The binder covered a largely helical surface of thymidylate kinase from the Microgenomates group, where aromatic and aliphatic side chains lay among lysines and charged loop residues.

Target sequence: MTVINKSIRKGRLIVFEGIDGSGKATQAKLLYKFFQKRKVPTALISFPNYKSTWGKVITKYLKGEFGSATEVDPYLASILYAGDRLLASKKISKWLNGGKYVVCDRYTASNIAHQAAKIKSGKQKFIDWVENFEYVQNKIPKENLVIYFSVPVNVSQKLMKGRKLDIHEKNEMYLSTVAKVFESLAKSSKHWKTIKCFEKGKLLGKETIHEKVLQILNL

Starting nanobody, numbered sequentially along the chain rather than by an antibody scheme: EVQLVESGGGLVQPGGSLRLSCAASDYDSGLGFRGWYRQAPGKGREFVAAIHLDGETDYADSVKGRFTISRDNSKNTVYLQMNSLRAEDTAVYYCAAFSSFPTSGGYWGQGTQVTVSS

In silico complex, binder last:
């Protein structure tokens, strides 16, 4: 009698990346629901996990307990987020080995893009350091696909005049810098796919963007 | 772009209650923590309450026991239940959201007026 040896197909880690307000979290939920309706084994996860040991430290960091964003070194801050992913790595590996799709809202690239945005020189050295730390030293699962949700960031002409910036103007400049790092990562890697979330200057609807996600996945 | 819309403000008598709501845009449910701040005329913004994705809450001493922050993740909405209101609670209440990575100022709604008077 032959023992039935069913090869479980390899799971896929699909990461959604983008700046705040890009709609990546909405798209992650839409893809998860799409798979659930079709009974495809799927898990949905997002980072940071604020309930994890490292996630609770990230909460203190966000509250300013370690100083302002500019007072905390980007290498040090990146360790907090890397630690949070490390705590989830066994769970993600178990899902992938069990053949699940894992839809992931933010992953290593979020850490890289946001922390590198604070670095004036030596960005590539920092990027290489974080990638080695998370993927090689911490051995977190490597994503199979990154879908980057590109949205325009309006940097007002006021930023070009050297006057004091208000909160919204500072956020726009920060997000523009983060977007540039994401764009650089997308250009340098074959497993990144970019979705332009706008057409002829107008933001696309969430269902239209979801259809583009499905097209990338051949679904 | 992160968009926050407050609602639920109004005029109420001392000792009364109001419930504020803050809906965030569908495009970013991954924000770090959400909070409420308030600003009385001629004063700076002061912290009122915050809730994190893990459910932990913080309150200003002046509102502990009277105000409760909660959230509905399915609607990406945060609520502030305000009970036993006092005249000194009169202010414009702003919803705030802070990124999973710190920025210089966070994201803010346009504010909703709460007025407590006889």
């Amino acid at each position: 009698m032959t023992v039935i040896n069913k090869s479980i197909r390899k799971g896929r880690l699909i990461v959604f990346e983008g700046i705040d307000g890009s709609g990546k979290a909405t798209q992650a939920k839409l893809l998860y629901k799409f798979f659930q309706k079709r009974k495809v084994p799927t898990a949905l996860i997002s980072f940071p996990n604020y309930k994890s040991t490292w996630g609770k430290v990230i909460t203190k960091y966000l509250k300013g307990e370690f100083g302002s964003a500019t007072e905390v070194d980007p290498y040090l801050a990146s360790i907090l987020y890397a630690g949070d992913r490390l705590l989830a790595s066994k769970k993600i590996s178990k899902w992938l080995n069990g053949g699940k799709y894992v839809v992931c809202d933010r992953y290593t690239a979020s850490n890289i893009a946001h922390q590198a945005a604070k670095i004036k020189s030596g960005k590539q050295k920092f990027i290489d350091w974080v990638e080695n730390f998370e993927y090689v030293q911490n051995k977190i699962p490597k994503e199979n696909l990154v879908i980057y949700f590109s949205v325009p960031v309006n940097v007002s002409q006021k930023l070009m005049k050297g006057r004091k910036l208000d909160i919204h103007e500072k956020n726009e400049m920060y997000l523009s810098t983060v977007a540039k790092v994401f764009e650089s990562l997308a250009k340098s890697s074959k497993h990144w796919k970019t979705i332009k979330c706008f057409e002829k200057g107008k933001l696309l609807g969430k269902e239209t963007i979801h259809e583009k996600v499905l097209q990338i996945l051949n679904l | 772009e992160v968009q926050l819309v407050e609602s639920g403000g109004g005029l109420v008598q001392p000792g009364g209650s109001l419930r504020l709501s803050c809906a965030a845009s569908d495009y970013d449910s991954g924000l770090g923590f959400r909070g409420w701040y308030r600003q009385a005329p001629g004063k700076g913004r002061e912290f009122v309450a915050a809730i994190h994705l893990d459910g932990e809450t913080d309150y200003a001493d002046s509102v502990k026991g009277r105000f409760t922050i909660s959230r509905d993740n399915s609607k990406n909405t945060v609520y502030l239940q305000m009970n036993s209101l006092r005249a000194e609670d009169t202010a414009v209440y702003y919803c705030a959201a802070f990124s999973s990575f710190p920025t210089s100022g966070g994201y803010w709604g346009q504010g909703t007026q709460v007025t407590v008077s006889s």

All structures and changes in binding were computed, and none was measured.

## Candidate 1

The first candidate had lysine in place of Asp28, serine in place of Gly32 and threonine in place of Phe101. The predicted verdict was a greatly impaired binder. It could not be placed reliably, but probably lost both Asp28's salt bridge to target Lys24 and Phe101's ring packing against target Tyr81, Arg106 and His114.

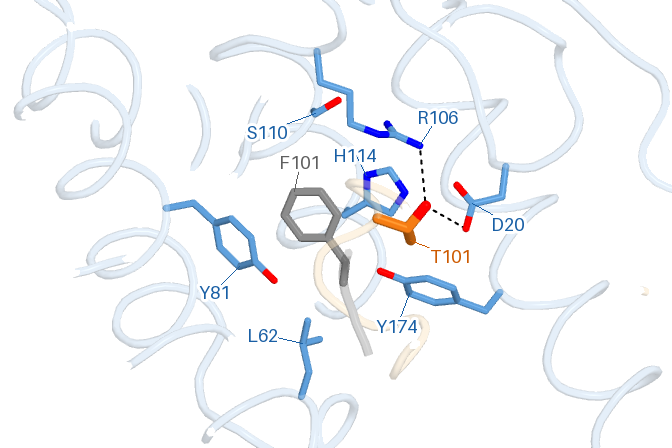
Threonine (new, orange) in place of Phe101 (old, gray), with target residues including Tyr81 and His114 in blue. These views use one predicted model apiece and draw its polar contacts as dashes; only those that persist from model to model count as bonds in the text.

## Candidate 2

Here is what aspartate in place of Gly30 and arginine in place of Gly106 did: they lowered predicted affinity. Gly30 had grazed target Ala25, and Gly106's backbone had hydrogen-bonded to target Asn171. The new structure was too uncertain to explain the loss.

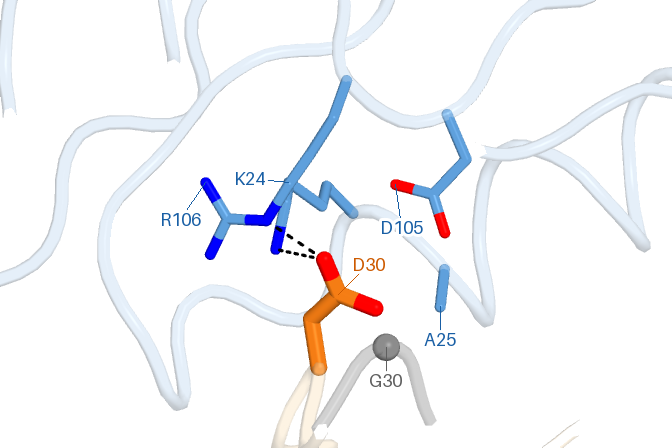
Aspartate in place of Gly30, with target Lys24, Asp105 and Arg106.

## Candidate 3

Through aspartate in place of Gly30, alanine in place of Gly32, tryptophan in place of His52 and arginine in place of Gly106, predicted affinity rose. Asp30 formed salt bridges with target Lys24 and Arg106, despite the target's negative Asp105 nearby. Ala32 rested against target Tyr50, while the larger Trp52 ring kept target Thr59 and Lys63 and also reached Leu62.

Only Ala32 and Trp52 distinguished this from candidate 2, so added packing by one or both probably made the difference. All four mutations were carried forward.

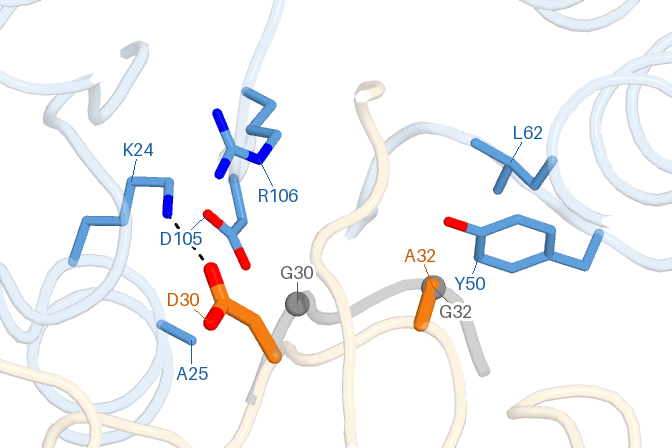
Aspartate in place of Gly30 and alanine in place of Gly32, with target Lys24, Tyr50 and Arg106.

## Candidate 4

If aspartate went in place of Tyr27, serine in place of Phe101 and tryptophan in place of Tyr107, the best design so far was predicted to remain much the better binder. Tyr27 had lain along target Gly21 to Gly23, and Tyr107 had hydrogen-bonded to target Asp20. No dependable structure emerged, but serine was probably too small and polar to replace Phe101's ring.

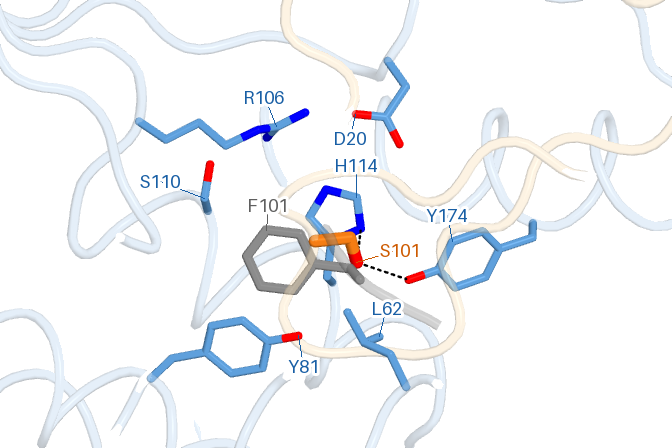
Serine in place of Phe101, with target Tyr81, Arg106 and His114.

## Candidate 5

Had the binder taken on glycine in place of Asp58, arginine in place of Ser99 and aspartate in place of Ser100, the expected result would have been a large loss of binding. The geometry was unclear. Glycine could not keep Asp58's salt bridge to target Lys63, and larger, charged side chains may have disrupted the serines' hydrogen bonds to target Asp20 and Tyr50.

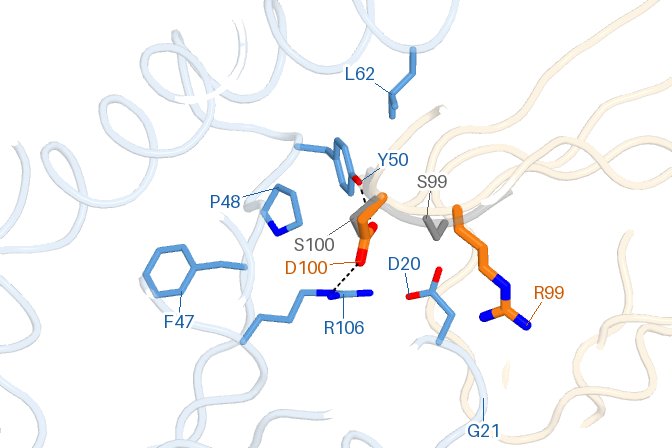
Aspartate in place of Ser100 and arginine in place of Ser99, with target Asp20 and Tyr50.

## Candidate 6

This candidate had valine in place of Asp26, valine in place of Ser100 and leucine in place of Pro102. The computed verdict was an impaired binder. Val26 gave up a salt bridge to target Lys206, Val100 traded a hydrogen bond to target Tyr50 for packing, and Leu102 reached nothing new. Binder Tyr27 also lost its packing along target Gly21 to Gly23. The added hydrophobic bulk apparently did not repay these losses.

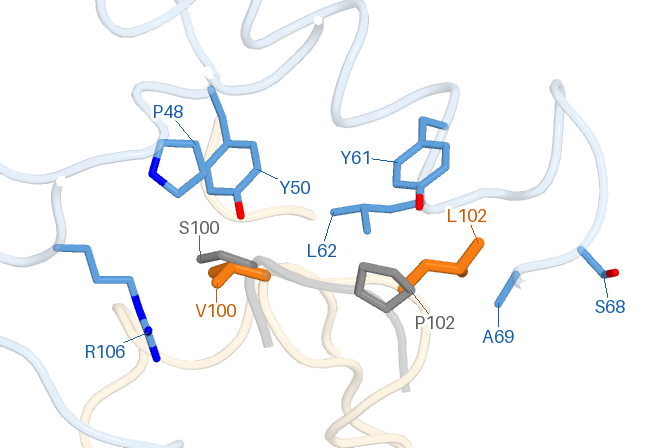
Valine in place of Ser100 and leucine in place of Pro102, with target Tyr50, Tyr61 and Leu62.

## Candidate 7

Here is what leucine in place of Phe98 and valine in place of Phe101 did: they sharply lowered predicted affinity. Phe98 had leaned on target Leu62. The new contacts were uncertain, but another failure with a small residue at 101 suggested that hydrophobicity alone was insufficient there.

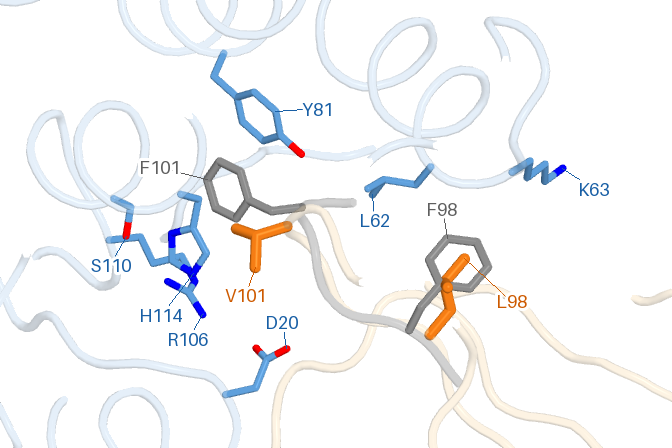
Valine in place of Phe101 and leucine in place of Phe98, with target Leu62, Tyr81 and His114.

## Candidate 8

The binder was modified through asparagine in place of Ser99 and tyrosine in place of Phe101, and its modelled affinity fell. Tyrosine preserved the ring, so disturbing Ser99's hydrogen bond to target Asp20 was a plausible cause, though no trustworthy structure confirmed it.

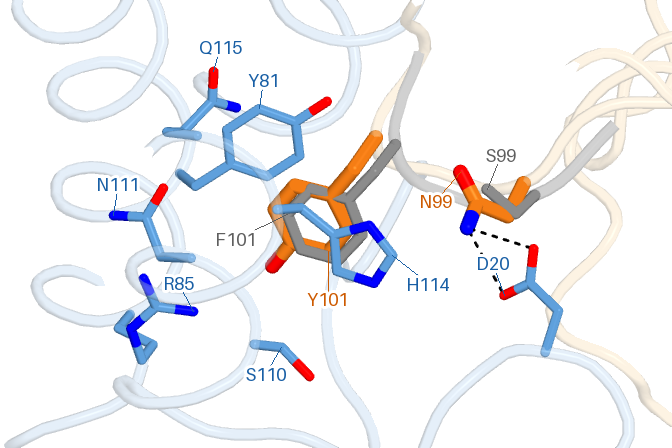
Tyrosine in place of Phe101 and asparagine in place of Ser99, with target Asp20, Tyr81 and His114.

## Candidate 9

If threonine went in place of Trp52, isoleucine in place of Phe101 and phenylalanine in place of Pro102, the best design so far was expected to stay far ahead. The candidate's position was unresolved. It lacked the rings that had met target Leu62 and Tyr81, and a new ring at 102 apparently could not compensate.

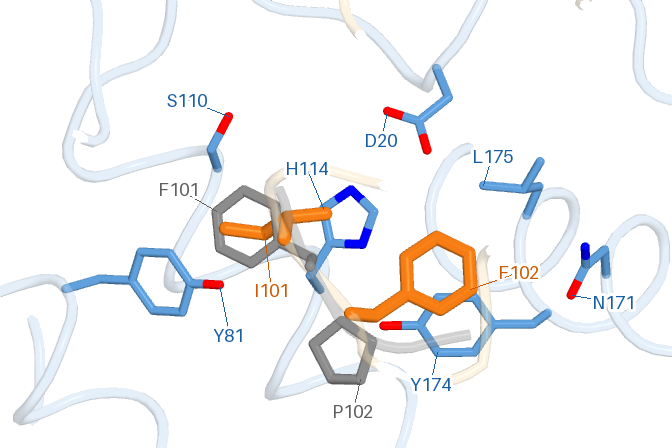
Isoleucine in place of Phe101 and phenylalanine in place of Pro102, with target Tyr81, His114 and Tyr174.

## Candidate 10

Had the binder adopted phenylalanine in place of Asp26, tryptophan in place of Phe98, asparagine in place of Ser99 and tyrosine in place of Arg106, predicted binding would have dropped steeply. Asp26's salt bridge to target Lys206 became impossible, and Ser99's bond to target Asp20 was again at risk. Without a reliable complex, the cause remained open.

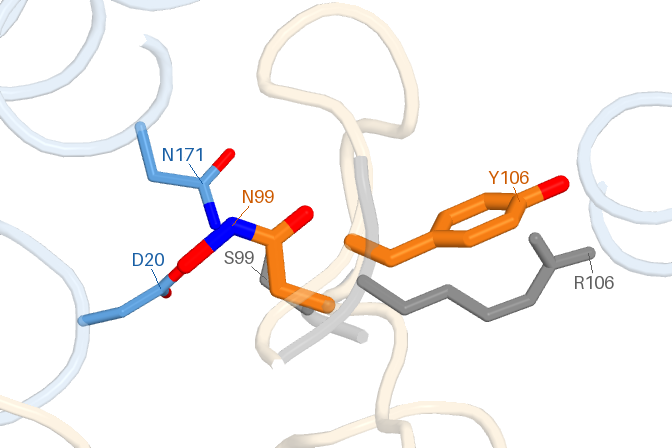
Asparagine in place of Ser99 and tyrosine in place of binder Arg106, with target Asp20 and Asn171.

## Candidate 11

This candidate had phenylalanine in place of Ser100 and threonine in place of Gly105. The predicted verdict was a far weaker binder. Ser100 had fitted against target Pro48 and hydrogen-bonded to Tyr50, while Gly105 had skimmed target Asn171. Larger side chains may have crowded either site, although their placement was uncertain.

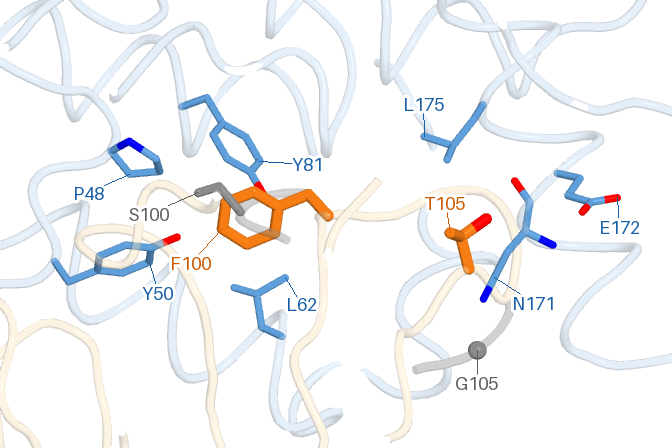
Phenylalanine in place of Ser100 and threonine in place of Gly105, laid onto the earlier design's pose, with target Pro48, Tyr50 and Asn171.

## Candidate 12

Here is what serine in place of Asp54, tyrosine in place of Ser99 and glutamine in place of Pro102 did: they reduced computed affinity. The old residues had met target Lys51, Asp20 and the hydrophobic patch around Leu62, respectively. No clear structure showed which change mattered.

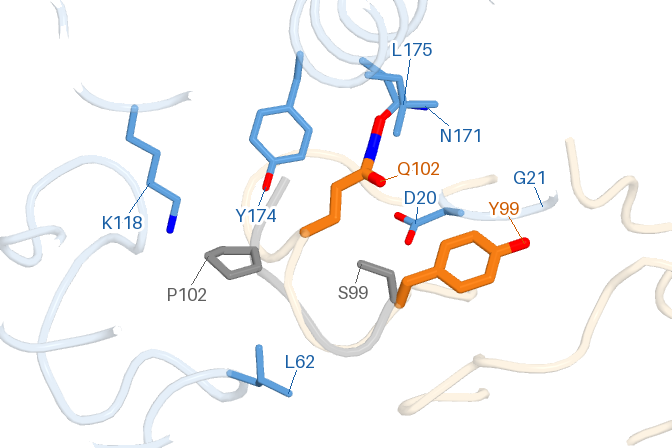
Glutamine in place of Pro102 and tyrosine in place of Ser99, with target Asp20, Leu62 and Tyr174.

## Candidate 13

Through methionine in place of Leu53, serine in place of Glu56 and glycine in place of Thr103, predicted affinity rose. Met53 kept the packing against target Tyr50, Ser56 brushed target Lys63, and Gly103 gave up most of the contact with target Tyr174. These contacts hardly explained the gain, but the loops may have resettled: binder Tyr27 gained a backbone hydrogen bond with target Gly21, and binder Tyr107 met target Asn171. All three mutations were kept.

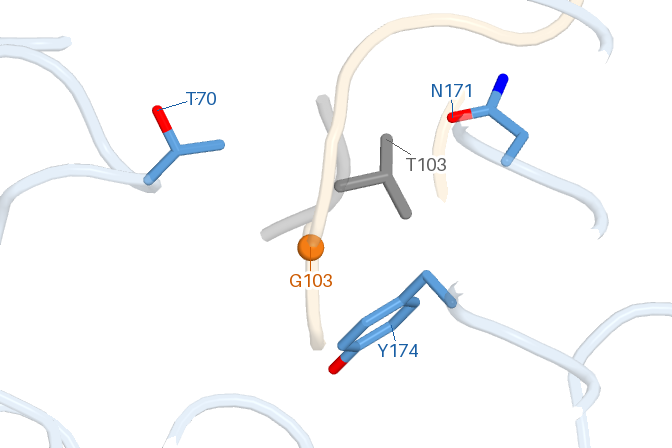
Glycine in place of Thr103, with target Thr70, Asn171 and Tyr174.

## Candidate 14

If leucine went in place of Phe98, tyrosine in place of Phe101 and tryptophan in place of Ser104, the best design so far was predicted to be outperformed. Leu98 still met target Leu62, and Tyr101 kept the ring's packing while its backbone hydrogen-bonded to target Tyr174. The broad Trp104 ring retained target Lys170 and added Thr70, although binder Asp26 lost its salt bridge.

All three mutations were carried forward. Their acceptance here suggested that Val101 and Asn99 had been the liabilities in candidates 7 and 8, though the surrounding sequence differed.

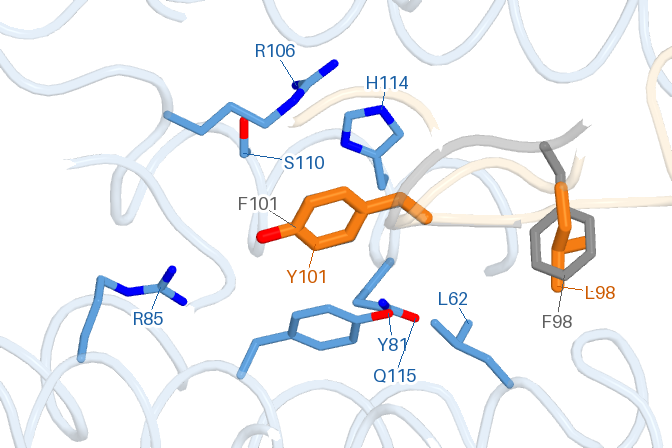
Tyrosine in place of Phe101 and leucine in place of Phe98, with target Leu62, Tyr81 and His114.

## Candidate 15

When the binder took on valine in place of Leu31 and isoleucine in place of Arg34, the result was a predicted improvement in binding. Neither old residue had a lasting target contact by then, and of the new pair only Val31 grazed target Tyr50. The effect was probably indirect, since binder Ser29 now met target Arg106 and binder Trp52 regained target Thr59, while some other packing lapsed. Both mutations were kept.

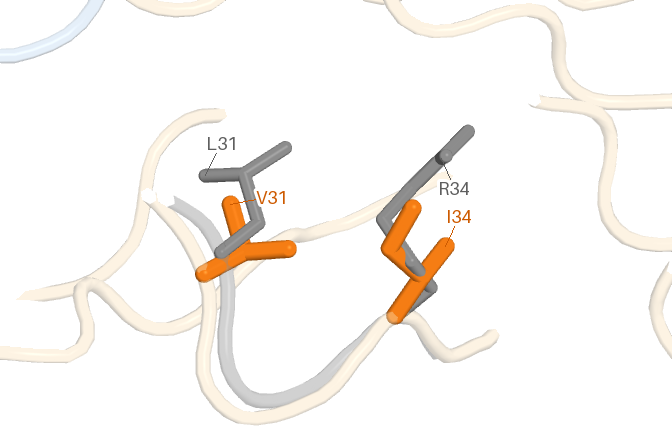
Valine in place of Leu31 and isoleucine in place of Arg34, with no target residue close enough to draw.

## Candidate 16

This candidate had glycine in place of Phe33 and threonine in place of Pro102. The computed verdict was an improved binder. Position 33 had no stable contact before or after, while position 102 moved from target Leu62 to Tyr174. Binder Ser56 also gained a hydrogen bond to target Lys63. Greater backbone freedom may have let the loops adjust, and both mutations were retained.

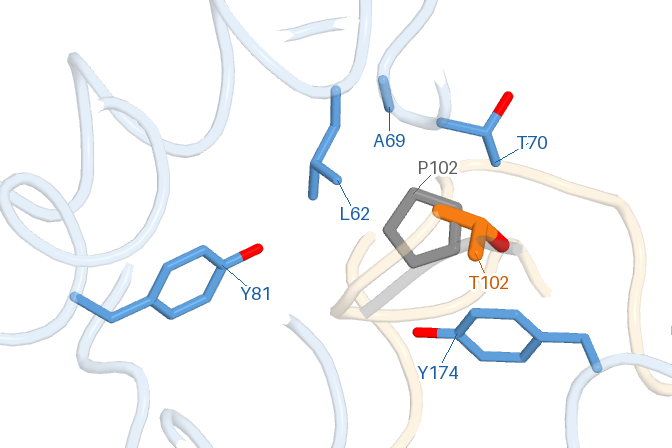
Threonine in place of Pro102, with target Leu62, Thr70 and Tyr174.

## Candidate 17

Here is what isoleucine in place of Asp30, phenylalanine in place of Tyr101, tryptophan in place of Thr102 and isoleucine in place of Gly103 did: they greatly lowered predicted affinity. No convincing complex emerged. Phenylalanine had served at 101 earlier, so likelier causes were the loss of Asp30's salt bridges to target Lys24 and Arg106, or crowding at binder positions 102 and 103.

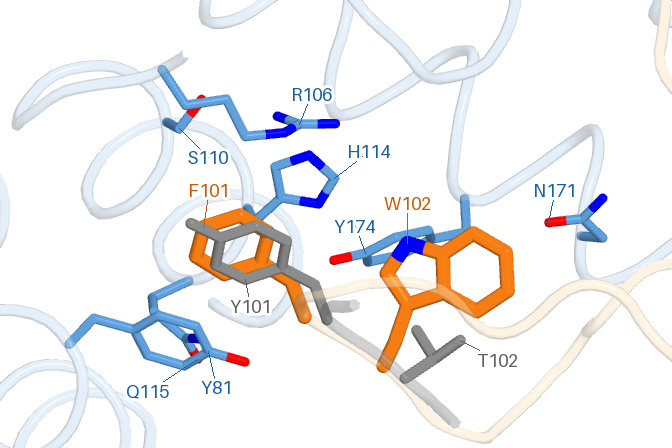
Phenylalanine in place of Tyr101 and tryptophan in place of Thr102, with target Tyr81, His114 and Tyr174.

## The design and its interface

Candidate 16 was the best overall, with a confidently modelled interface and far better predicted binding than the start. It combined the mutations of candidates 3, 13, 14, 15 and 16.

Final sequence: EVQLVESGGGLVQPGGSLRLSCAASDYDSDVAGIGWYRQAPGKGREFVAAIWMDGSTDYADSVKGRFTISRDNSKNTVYLQMNSLRAEDTAVYYCAALSSYTGWGRYWGQGTQVTVSS

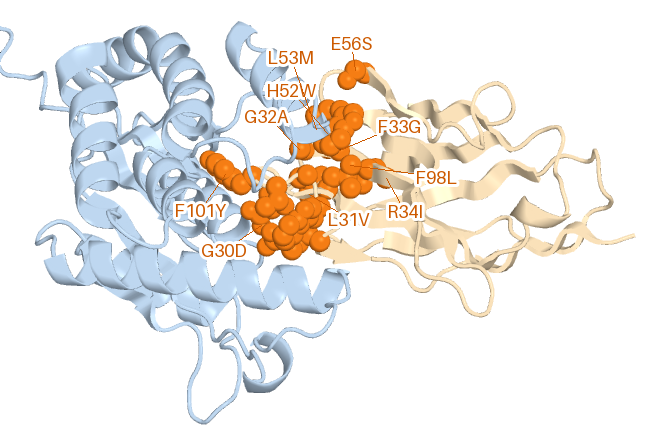
The whole final complex, with the target pale blue, the binder pale orange and side chains that differ from the start as orange spheres.

Because mutations always came in groups, preferences at single positions remained inferences. In the binder's CDR3, the predictions favored phenylalanine or tyrosine at 101 against target Tyr81 and His114, preceded by small serines at 99 and 100, the latter hydrogen-bonding to target Tyr50. They also favored compact residues at 102 and 103, and tryptophan at 104 against target Thr70 and Lys170.

In CDR1 and CDR2, they favored aspartate at 30 facing target Lys24 and Arg106, alanine at 32 against target Tyr50, tryptophan at 52 over target Leu62, and aspartate at 58 paired with target Lys63. They disfavored candidates that removed the ring at 101, enlarged either serine, or gave up the negative charge at 30 or 58.